Designing a nanobody against a Deinococcus DeoR family transcriptional regulator

This site on a DeoR family transcriptional regulator from Deinococcus mixes nonpolar side chains with charged ones and exposed backbone, spread over helices and loops. A binder has to cover the greasy parts without leaving buried polar groups short of partners. All structures and binding outcomes here come from computation, and none is measured.

Target sequence: MNAPLAEDRIQRILDLLSRHGRMRTTALTEALGVSGATTRRDLDLLASRGLIRKLHGGAALASQDQQYADRQQLHQDAKTRLAQTALSLIRPGETLYLDAGTTALAVAQALKRTPQLTRTLRVVTHGIDVAYELNGECPLYVIGGELYSSTYSLTGPDALDTIRRYRYDLFLVGCTSIDPTRGLTNSNLIEAQQKTVIMTQAGRTALIADHSKWGPTGFATFATLNQVQDWVTDHASPVARCAFEEVGVRVHDNA

Starting nanobody: QWQLVESGGGLVQAGGSLRLSCTASGFLSEFGISGWYRQTAGNEREWVAFIAKSGATAYADSVKGRFTISRDNAKNTVYLQMNSLKPEDTAVYYCATTLVRGGIQESYWGQGTPVTVSS

Co-folded model of the target and the binder:
Amino acid sequence: MNAPLAEDRIQRILDLLSRHGRMRTTALTEALGVSGATTRRDLDLLASRGLIRKLHGGAALASQDQQYADRQQLHQDAKTRLAQTALSLIRPGETLYLDAGTTALAVAQALKRTPQLTRTLRVVTHGIDVAYELNGECPLYVIGGELYSSTYSLTGPDALDTIRRYRYDLFLVGCTSIDPTRGLTNSNLIEAQQKTVIMTQAGRTALIADHSKWGPTGFATFATLNQVQDWVTDHASPVARCAFEEVGVRVHDNA
Amino acid sequence: QWQLVESGGGLVQAGGSLRLSCTASGFLSEFGISGWYRQTAGNEREWVAFIAKSGATAYADSVKGRFTISRDNAKNTVYLQMNSLKPEDTAVYYCATTLVRGGIQESYWGQGTPVTVSS
């Protein structure tokens, strides 16, 4: 088997566990169509990366509620600062697509504190906690679908179909990591695919990612750096700023 | 086609030094970010160092202070000077670079050069 098939198999395990919670090794083996030894090897790899925990006879994602809460607390000051900067990219009267995830949640919180702008907007999101935060603040359209608890996001074929029916002025997109060679990445292939589709429907796209996203590599690339128009961050190191500016992306770190 | 060729790997004792080179078949001055990644057996490739077209650099924490990345546009070459080597630096080292053509950003990778650090 070549490397792309192995990466697809690993992503499939994460997707299965995201949907079903915990699964027995035998059930994973059946779903993947590989040997039990291959399944165990893949689970060992994922456990070594901290993405799953091994259980007696099975596996589950590392605690998704705790992982999300930890990410929300992590770099909270940075997310608050970049969220305020992100608002400067929003023009009154626009249709805004706001991503799922803890950085997008920080933007939603900033929007909630800025009613003069927010009440002029239409907001579209597939993030459950983003939608909850903005309820009552503006016209809000929630893209429905299957729930992925790692980001409290709604995804899947029905979500994609709905996304394609509409046009958006601005997409504020998050990421797991920024790798200047591999691109903007997610840990989840289905979310990566959905972000790519949203980008095709948006007039412009801005990356919302704090400084800590530089370097580490996620599993699924959804865009190259030059496919966004803006990068909104709390701080851009010299090398990160150059990487984006050299390919025509505006960097906003509110110095 | 655009190609990157790594050289300079080999066997070295702990505490020693190696200099890796990555020579591009095109003009390096037209390329954007260049960098080095490494891969140990059974693991994913991890980034080691990046250098921007401007000369700005970044390093992984595990190598900061020991490794230095540089580029020489005249020789179409990116270098990684590796000092104070440790057994955990044993890996296959890959160079990579980016290029934007026709509005499309592409990445190019070398074939890799093995480095073994013996205790």

Numbering is sequential along each chain and follows no antibody scheme. Residues named here with numbers up to 119 are the binder's, and all higher ones are the target's. The starting nanobody is the first running best, and a mutation is carried forward only where stated.

1. Scoring of A96K places its predicted binding far below the running best. Ala96 in CDR3 rests against the target's loop residue Thr181, while the lysine variant cannot be placed reliably on the target. A long, charged side chain probably does not fit where the methyl group sits.

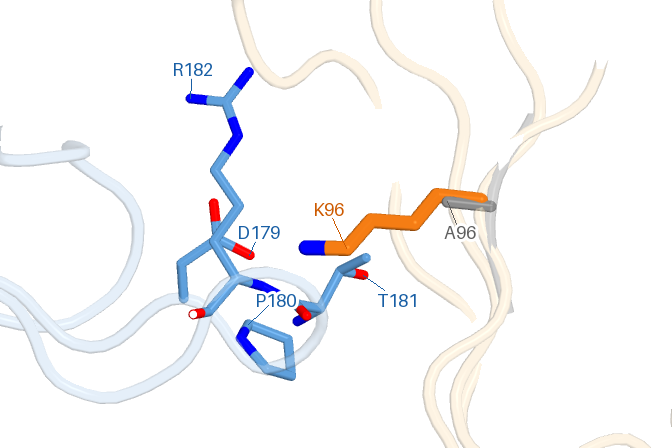
A96K laid onto the earlier pose near Asp179, Pro180, Thr181 and Arg182, with the old side chain gray, the new one orange and target residues blue. The close-ups each come from a single predicted structure, whose polar contacts are dashed; the description keeps to bonds found in a majority of the models.

2. With A58E in place, predicted binding is stronger than for the running best. Ala58 in CDR2 touches only Val239. Glutamate keeps that contact and adds hydrogen bonds to Trp214 and Ser237, so reaching further across this patch plausibly helps. Elsewhere, Thr98 meets Thr181, and Gln105 loses a hydrogen bond to the Pro180 backbone. A58E is carried forward.

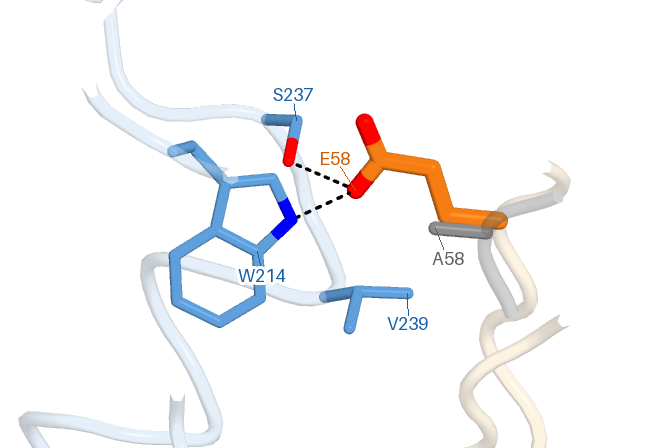
A58E with target residues Trp214, Ser237 and Val239.

3. The Q105L variant's modelled binding underperforms the running best. Gln105 in CDR3 lies against Thr224, Asn226 and Val247 and hydrogen bonds to the backbone of Leu225 and Asn226. Leucine touches all four but has no amide to make those bonds. Their loss likely outweighs a new backbone hydrogen bond from Arg45 to Arg182.

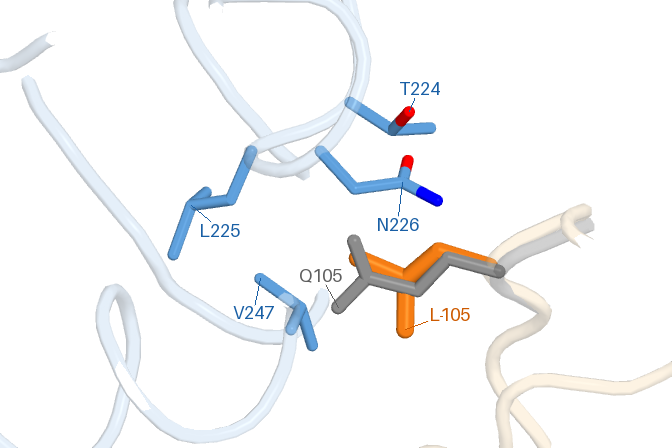
Q105L with target residues Thr224, Leu225, Asn226 and Val247, the old binder laid onto the new pose.

4. Scoring of F50Y puts its predicted binding level with the running best. Either ring at this CDR2 position sits against Pro180 and Trp214. The added hydroxyl finds no hydrogen bond on the target, which suggests that the ring does the work.

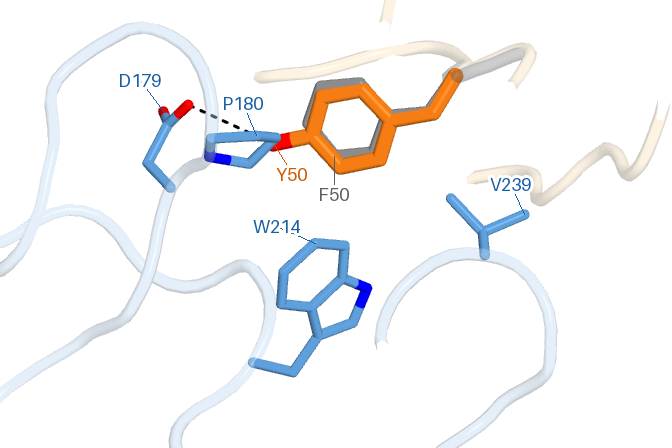
F50Y overlaid in the new pose, with target residues Asp179, Pro180, Trp214 and Val239.

5. With K53Y in place, computed binding is weaker than for the running best. Lys53 in CDR2 leans on Glu246 and hydrogen bonds to it through the binder's backbone, whereas tyrosine holds no lasting contact with the target. The bulky ring may keep that backbone from settling beside the glutamate. Gln105 regains its bond to the Pro180 backbone, apparently without making up the loss.

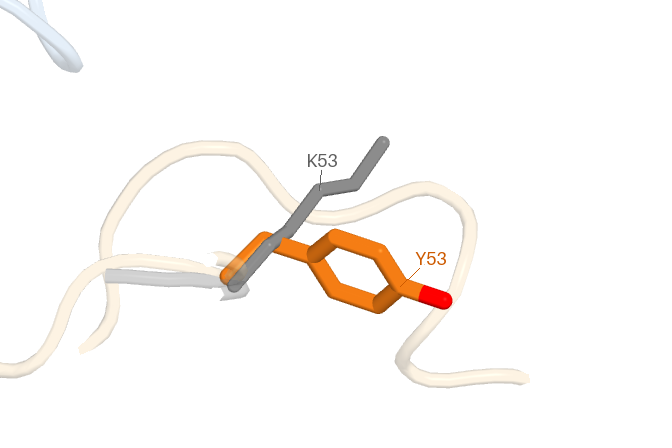
K53Y overlaid in the new pose, with no target residue near enough to draw.

6. The A52D variant's predicted binding falls far short of the running best. Ala52 in CDR2 sits against Cys242 on a target helix, and with aspartate no dependable arrangement of the complex emerges. The likely trouble is a larger side chain in a tight spot, compounded by the cost of stripping water from a carboxylate.

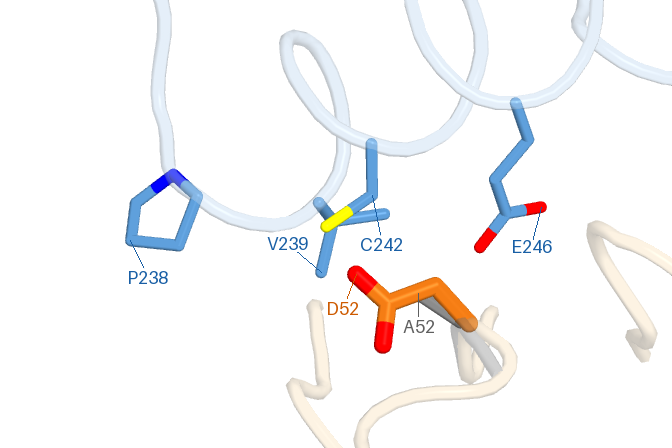
A52D laid onto the earlier pose, with target residues Pro238, Val239, Cys242 and Glu246.

7. Scoring of S107H places its expected binding below the running best. Ser107 in CDR3 touches Thr181 and hydrogen bonds to its backbone. Histidine touches both Thr181 and Arg182 but loses the bond. A small, well placed hydroxyl seems to be worth more here than added surface.

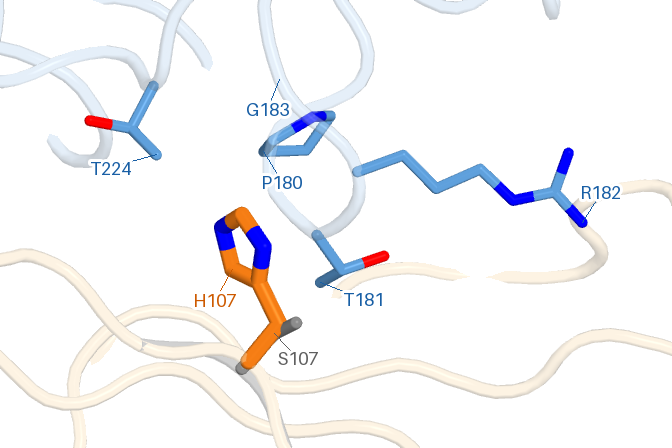
S107H overlaid in the new pose, with target residues Pro180 to Gly183 and Thr224.

8. With I33P in place, predicted binding is much weaker than for the running best. Ile33 in CDR1 covers Pro180 and Ala243, and its backbone hydrogen bonds to Glu246. Proline, which lacks a backbone NH, only grazes Glu246. CDR2 also loses contacts with Ser237, Pro238 and Cys242, while the framework gains others with Arg182 and Phe219. Losing this nonpolar anchor appears to shift the whole binder.

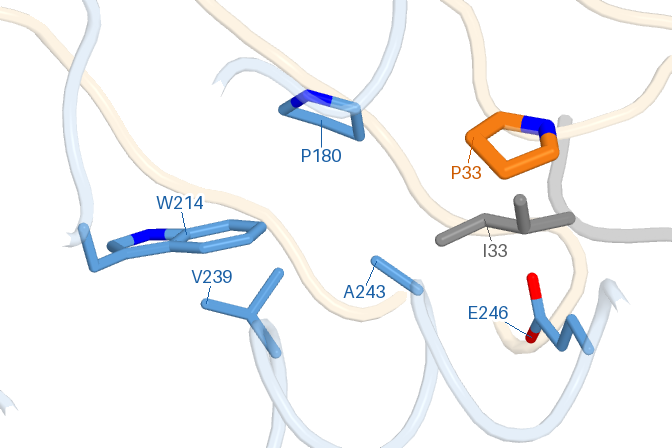
I33P with target residues Pro180, Trp214, Val239, Ala243 and Glu246.

9. The E58R variant's modelled binding underperforms the running best by a wide margin. Arginine lies against Trp214 and Val239 but makes neither of glutamate's hydrogen bonds, and Thr98 leaves Thr181. The missing bonds may not account for so large a drop, and this patch may simply suit a positive charge poorly.

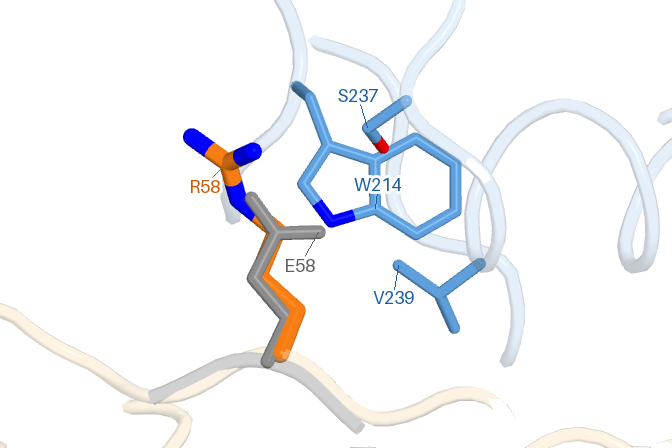
E58R with target residues Trp214, Ser237 and Val239.

10. Scoring of K53S leaves its predicted binding level with the running best. Serine gives up lysine's packing against Glu246 but keeps the backbone hydrogen bond and adds one from its hydroxyl, while Thr98 loses touch with Thr181. Taken with K53Y, this suggests that the backbone bond matters more than the positive charge.

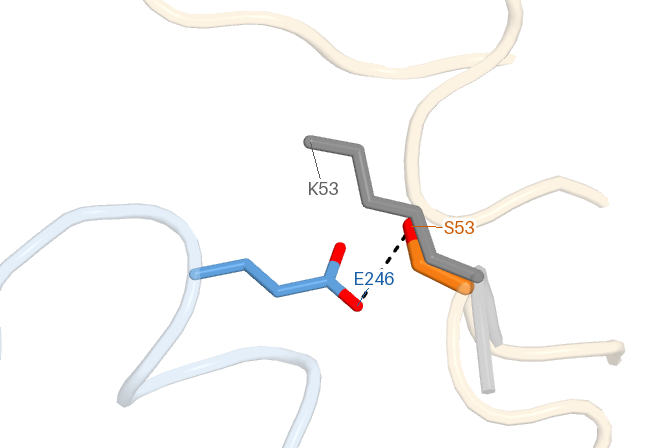
K53S overlaid in the new pose, with target residue Glu246.

11. With A56P in place, computed binding is stronger than for the running best. Ala56 in CDR2 contacts Pro238 and Val239, and proline extends that coverage to Cys242. Nearby, Ser54 gains backbone and side chain hydrogen bonds to Glu246. The ring probably adds nonpolar contact while holding the loop in a shape that suits the helix. A56P is carried forward alongside A58E.

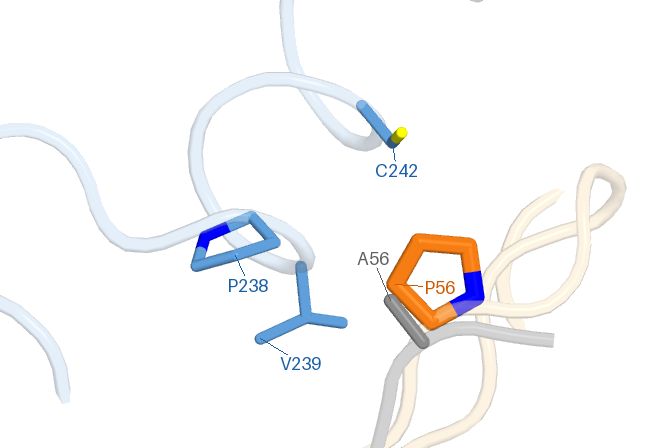
A56P with target residues Pro238, Val239 and Cys242.

12. The Q105S variant's predicted binding underperforms the running best. Serine only brushes Thr224 and Asn226, and glutamine's bonds to the Leu225 and Asn226 backbone are gone. Tyr37 also stops packing against Thr181, and Ser54 loses its side chain bond to Glu246. Together with Q105L, this implies that the position needs both reach and a polar tip.

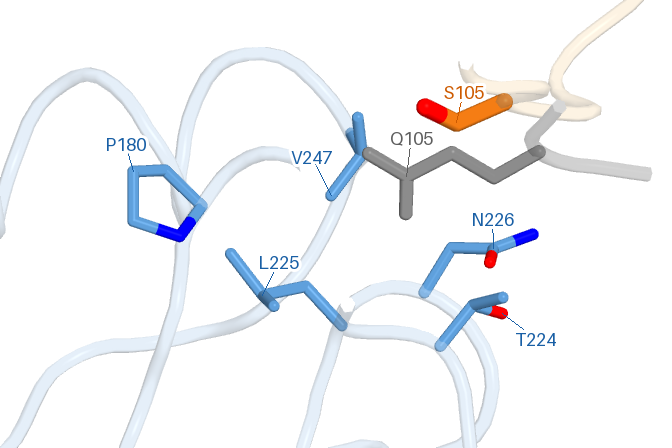
Q105S with target residues Pro180, Thr224, Leu225, Asn226 and Val247.

13. Scoring of V100L puts its expected binding on a par with the running best. Val100 in CDR3 touches Val247, and leucine reaches Asn226 as well. Extra hydrocarbon against a polar residue presumably offers little.

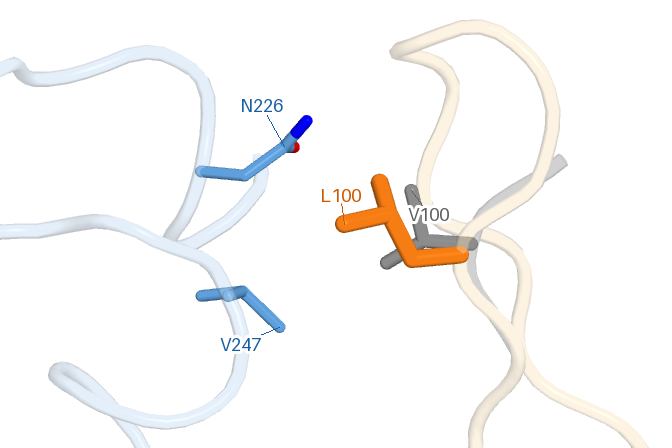
V100L with target residues Asn226 and Val247.

14. With I33F in place, predicted binding is stronger than for the running best. Phenylalanine keeps isoleucine's contacts with Pro180 and Ala243 and adds Trp214 and Val239, so it likely fills the nonpolar space between the target's loops and helix more completely. Gln105 picks up Val247, while Glu58 loses its bond to Ser237. I33F is carried forward with A56P and A58E.

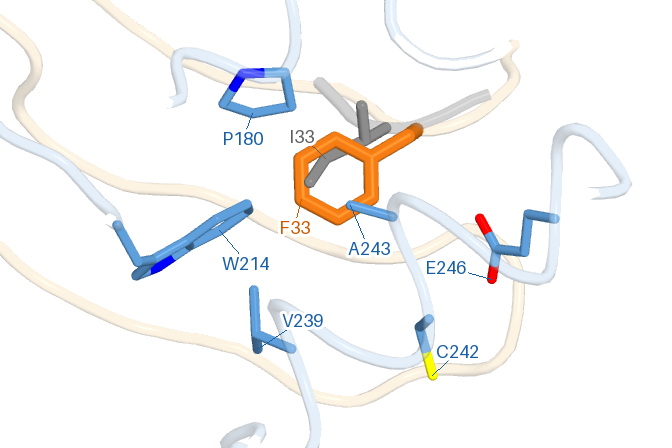
I33F with target residues including Pro180, Trp214, Val239 and Ala243.

15. The G103Y variant's modelled binding parallels the running best. This CDR3 position hydrogen bonds to Asn226 through its backbone with either residue, and the ring adds no contact, probably because it points away. Elsewhere, Tyr37 meets Arg182 and Thr98 bonds to the Pro180 backbone, while Gln105 loses its bond to Leu225.

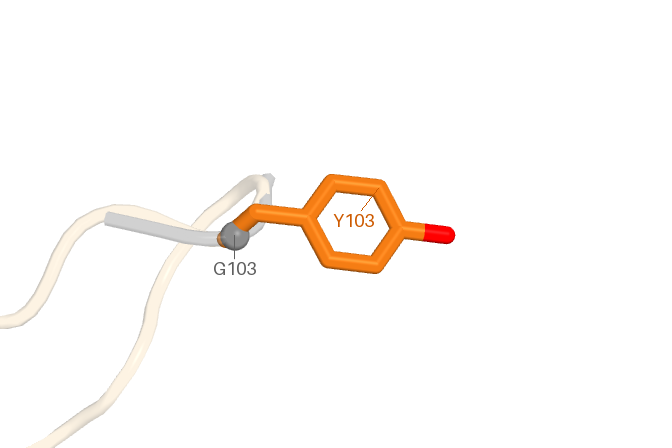
G103Y, with no target residue near enough to draw.

16. Scoring of E58W places its predicted binding level with the running best. Tryptophan stays against Val239 but drops glutamate's hydrogen bond to Trp214. Meanwhile, Phe33 reaches Cys242, and the framework's Trp47 touches Ile178 and bonds to Asp179. These gains may offset the loss, so a negative charge at position 58 does not appear essential in this background.

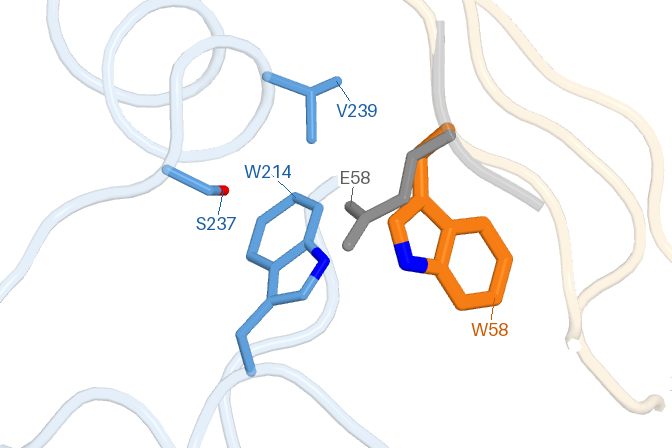
E58W with target residues Trp214, Ser237 and Val239.

17. With A52Y in place, computed binding is far weaker than for the running best. Alanine's contact with Cys242 gives way to a complex with no trustworthy placement. Since a neutral ring and a charged aspartate both fare so poorly, lack of room is the simplest inference.

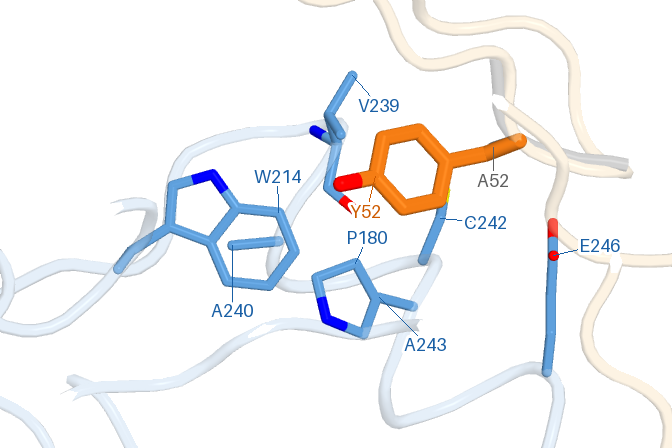
A52Y laid onto the earlier pose, with target residues including Val239, Cys242, Ala243 and Glu246.

The best design overall is the variant from step 14, which carries I33F, A56P and A58E. Its predicted binding is far better than that of the starting nanobody, and its interface is modelled with confidence.

Final sequence: QWQLVESGGGLVQAGGSLRLSCTASGFLSEFGFSGWYRQTAGNEREWVAFIAKSGPTEYADSVKGRFTISRDNAKNTVYLQMNSLKPEDTAVYYCATTLVRGGIQESYWGQGTPVTVSS

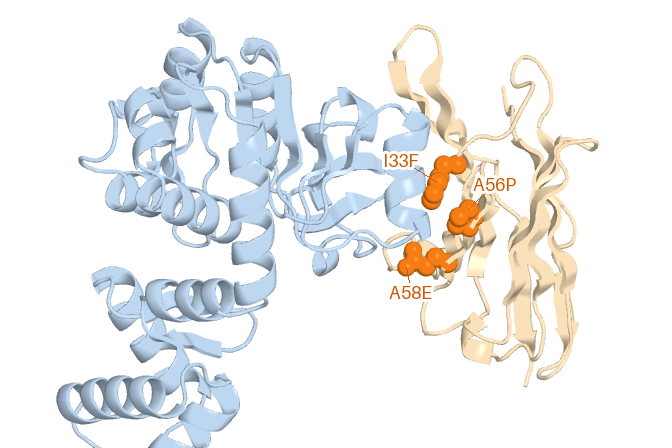
The whole final complex, with the target pale blue, the binder pale orange and the side chains of I33F, A56P and A58E as orange spheres.

The predictions favor a binder that covers the target's nonpolar patch around Pro180, Trp214, Val239 and Ala243 with aromatic rings: phenylalanine at binder position 33, and phenylalanine or tyrosine at 50. Along the target helix, they favor a small alanine at 52, proline at 56, and a backbone at 53 and 54 that can hydrogen bond to Glu246, with lysine or serine serving equally at 53. Glutamate suits position 58, and tryptophan does about as well in the final background.

On the polar side, they favor glutamine at 105 and serine at 107, whose side chains reach the target's backbone. Ala96 sits against Thr181, as do the framework's Tyr37 and Trp109, though the importance of those two is untested. Leucine at 100 and tyrosine at 103 are tolerated without gain. The predictions argue against bulk or charge at 52, lysine at 96, proline at 33, tyrosine at 53 and arginine at 58, and against replacements that give up the hydrogen bonding at 105 or 107.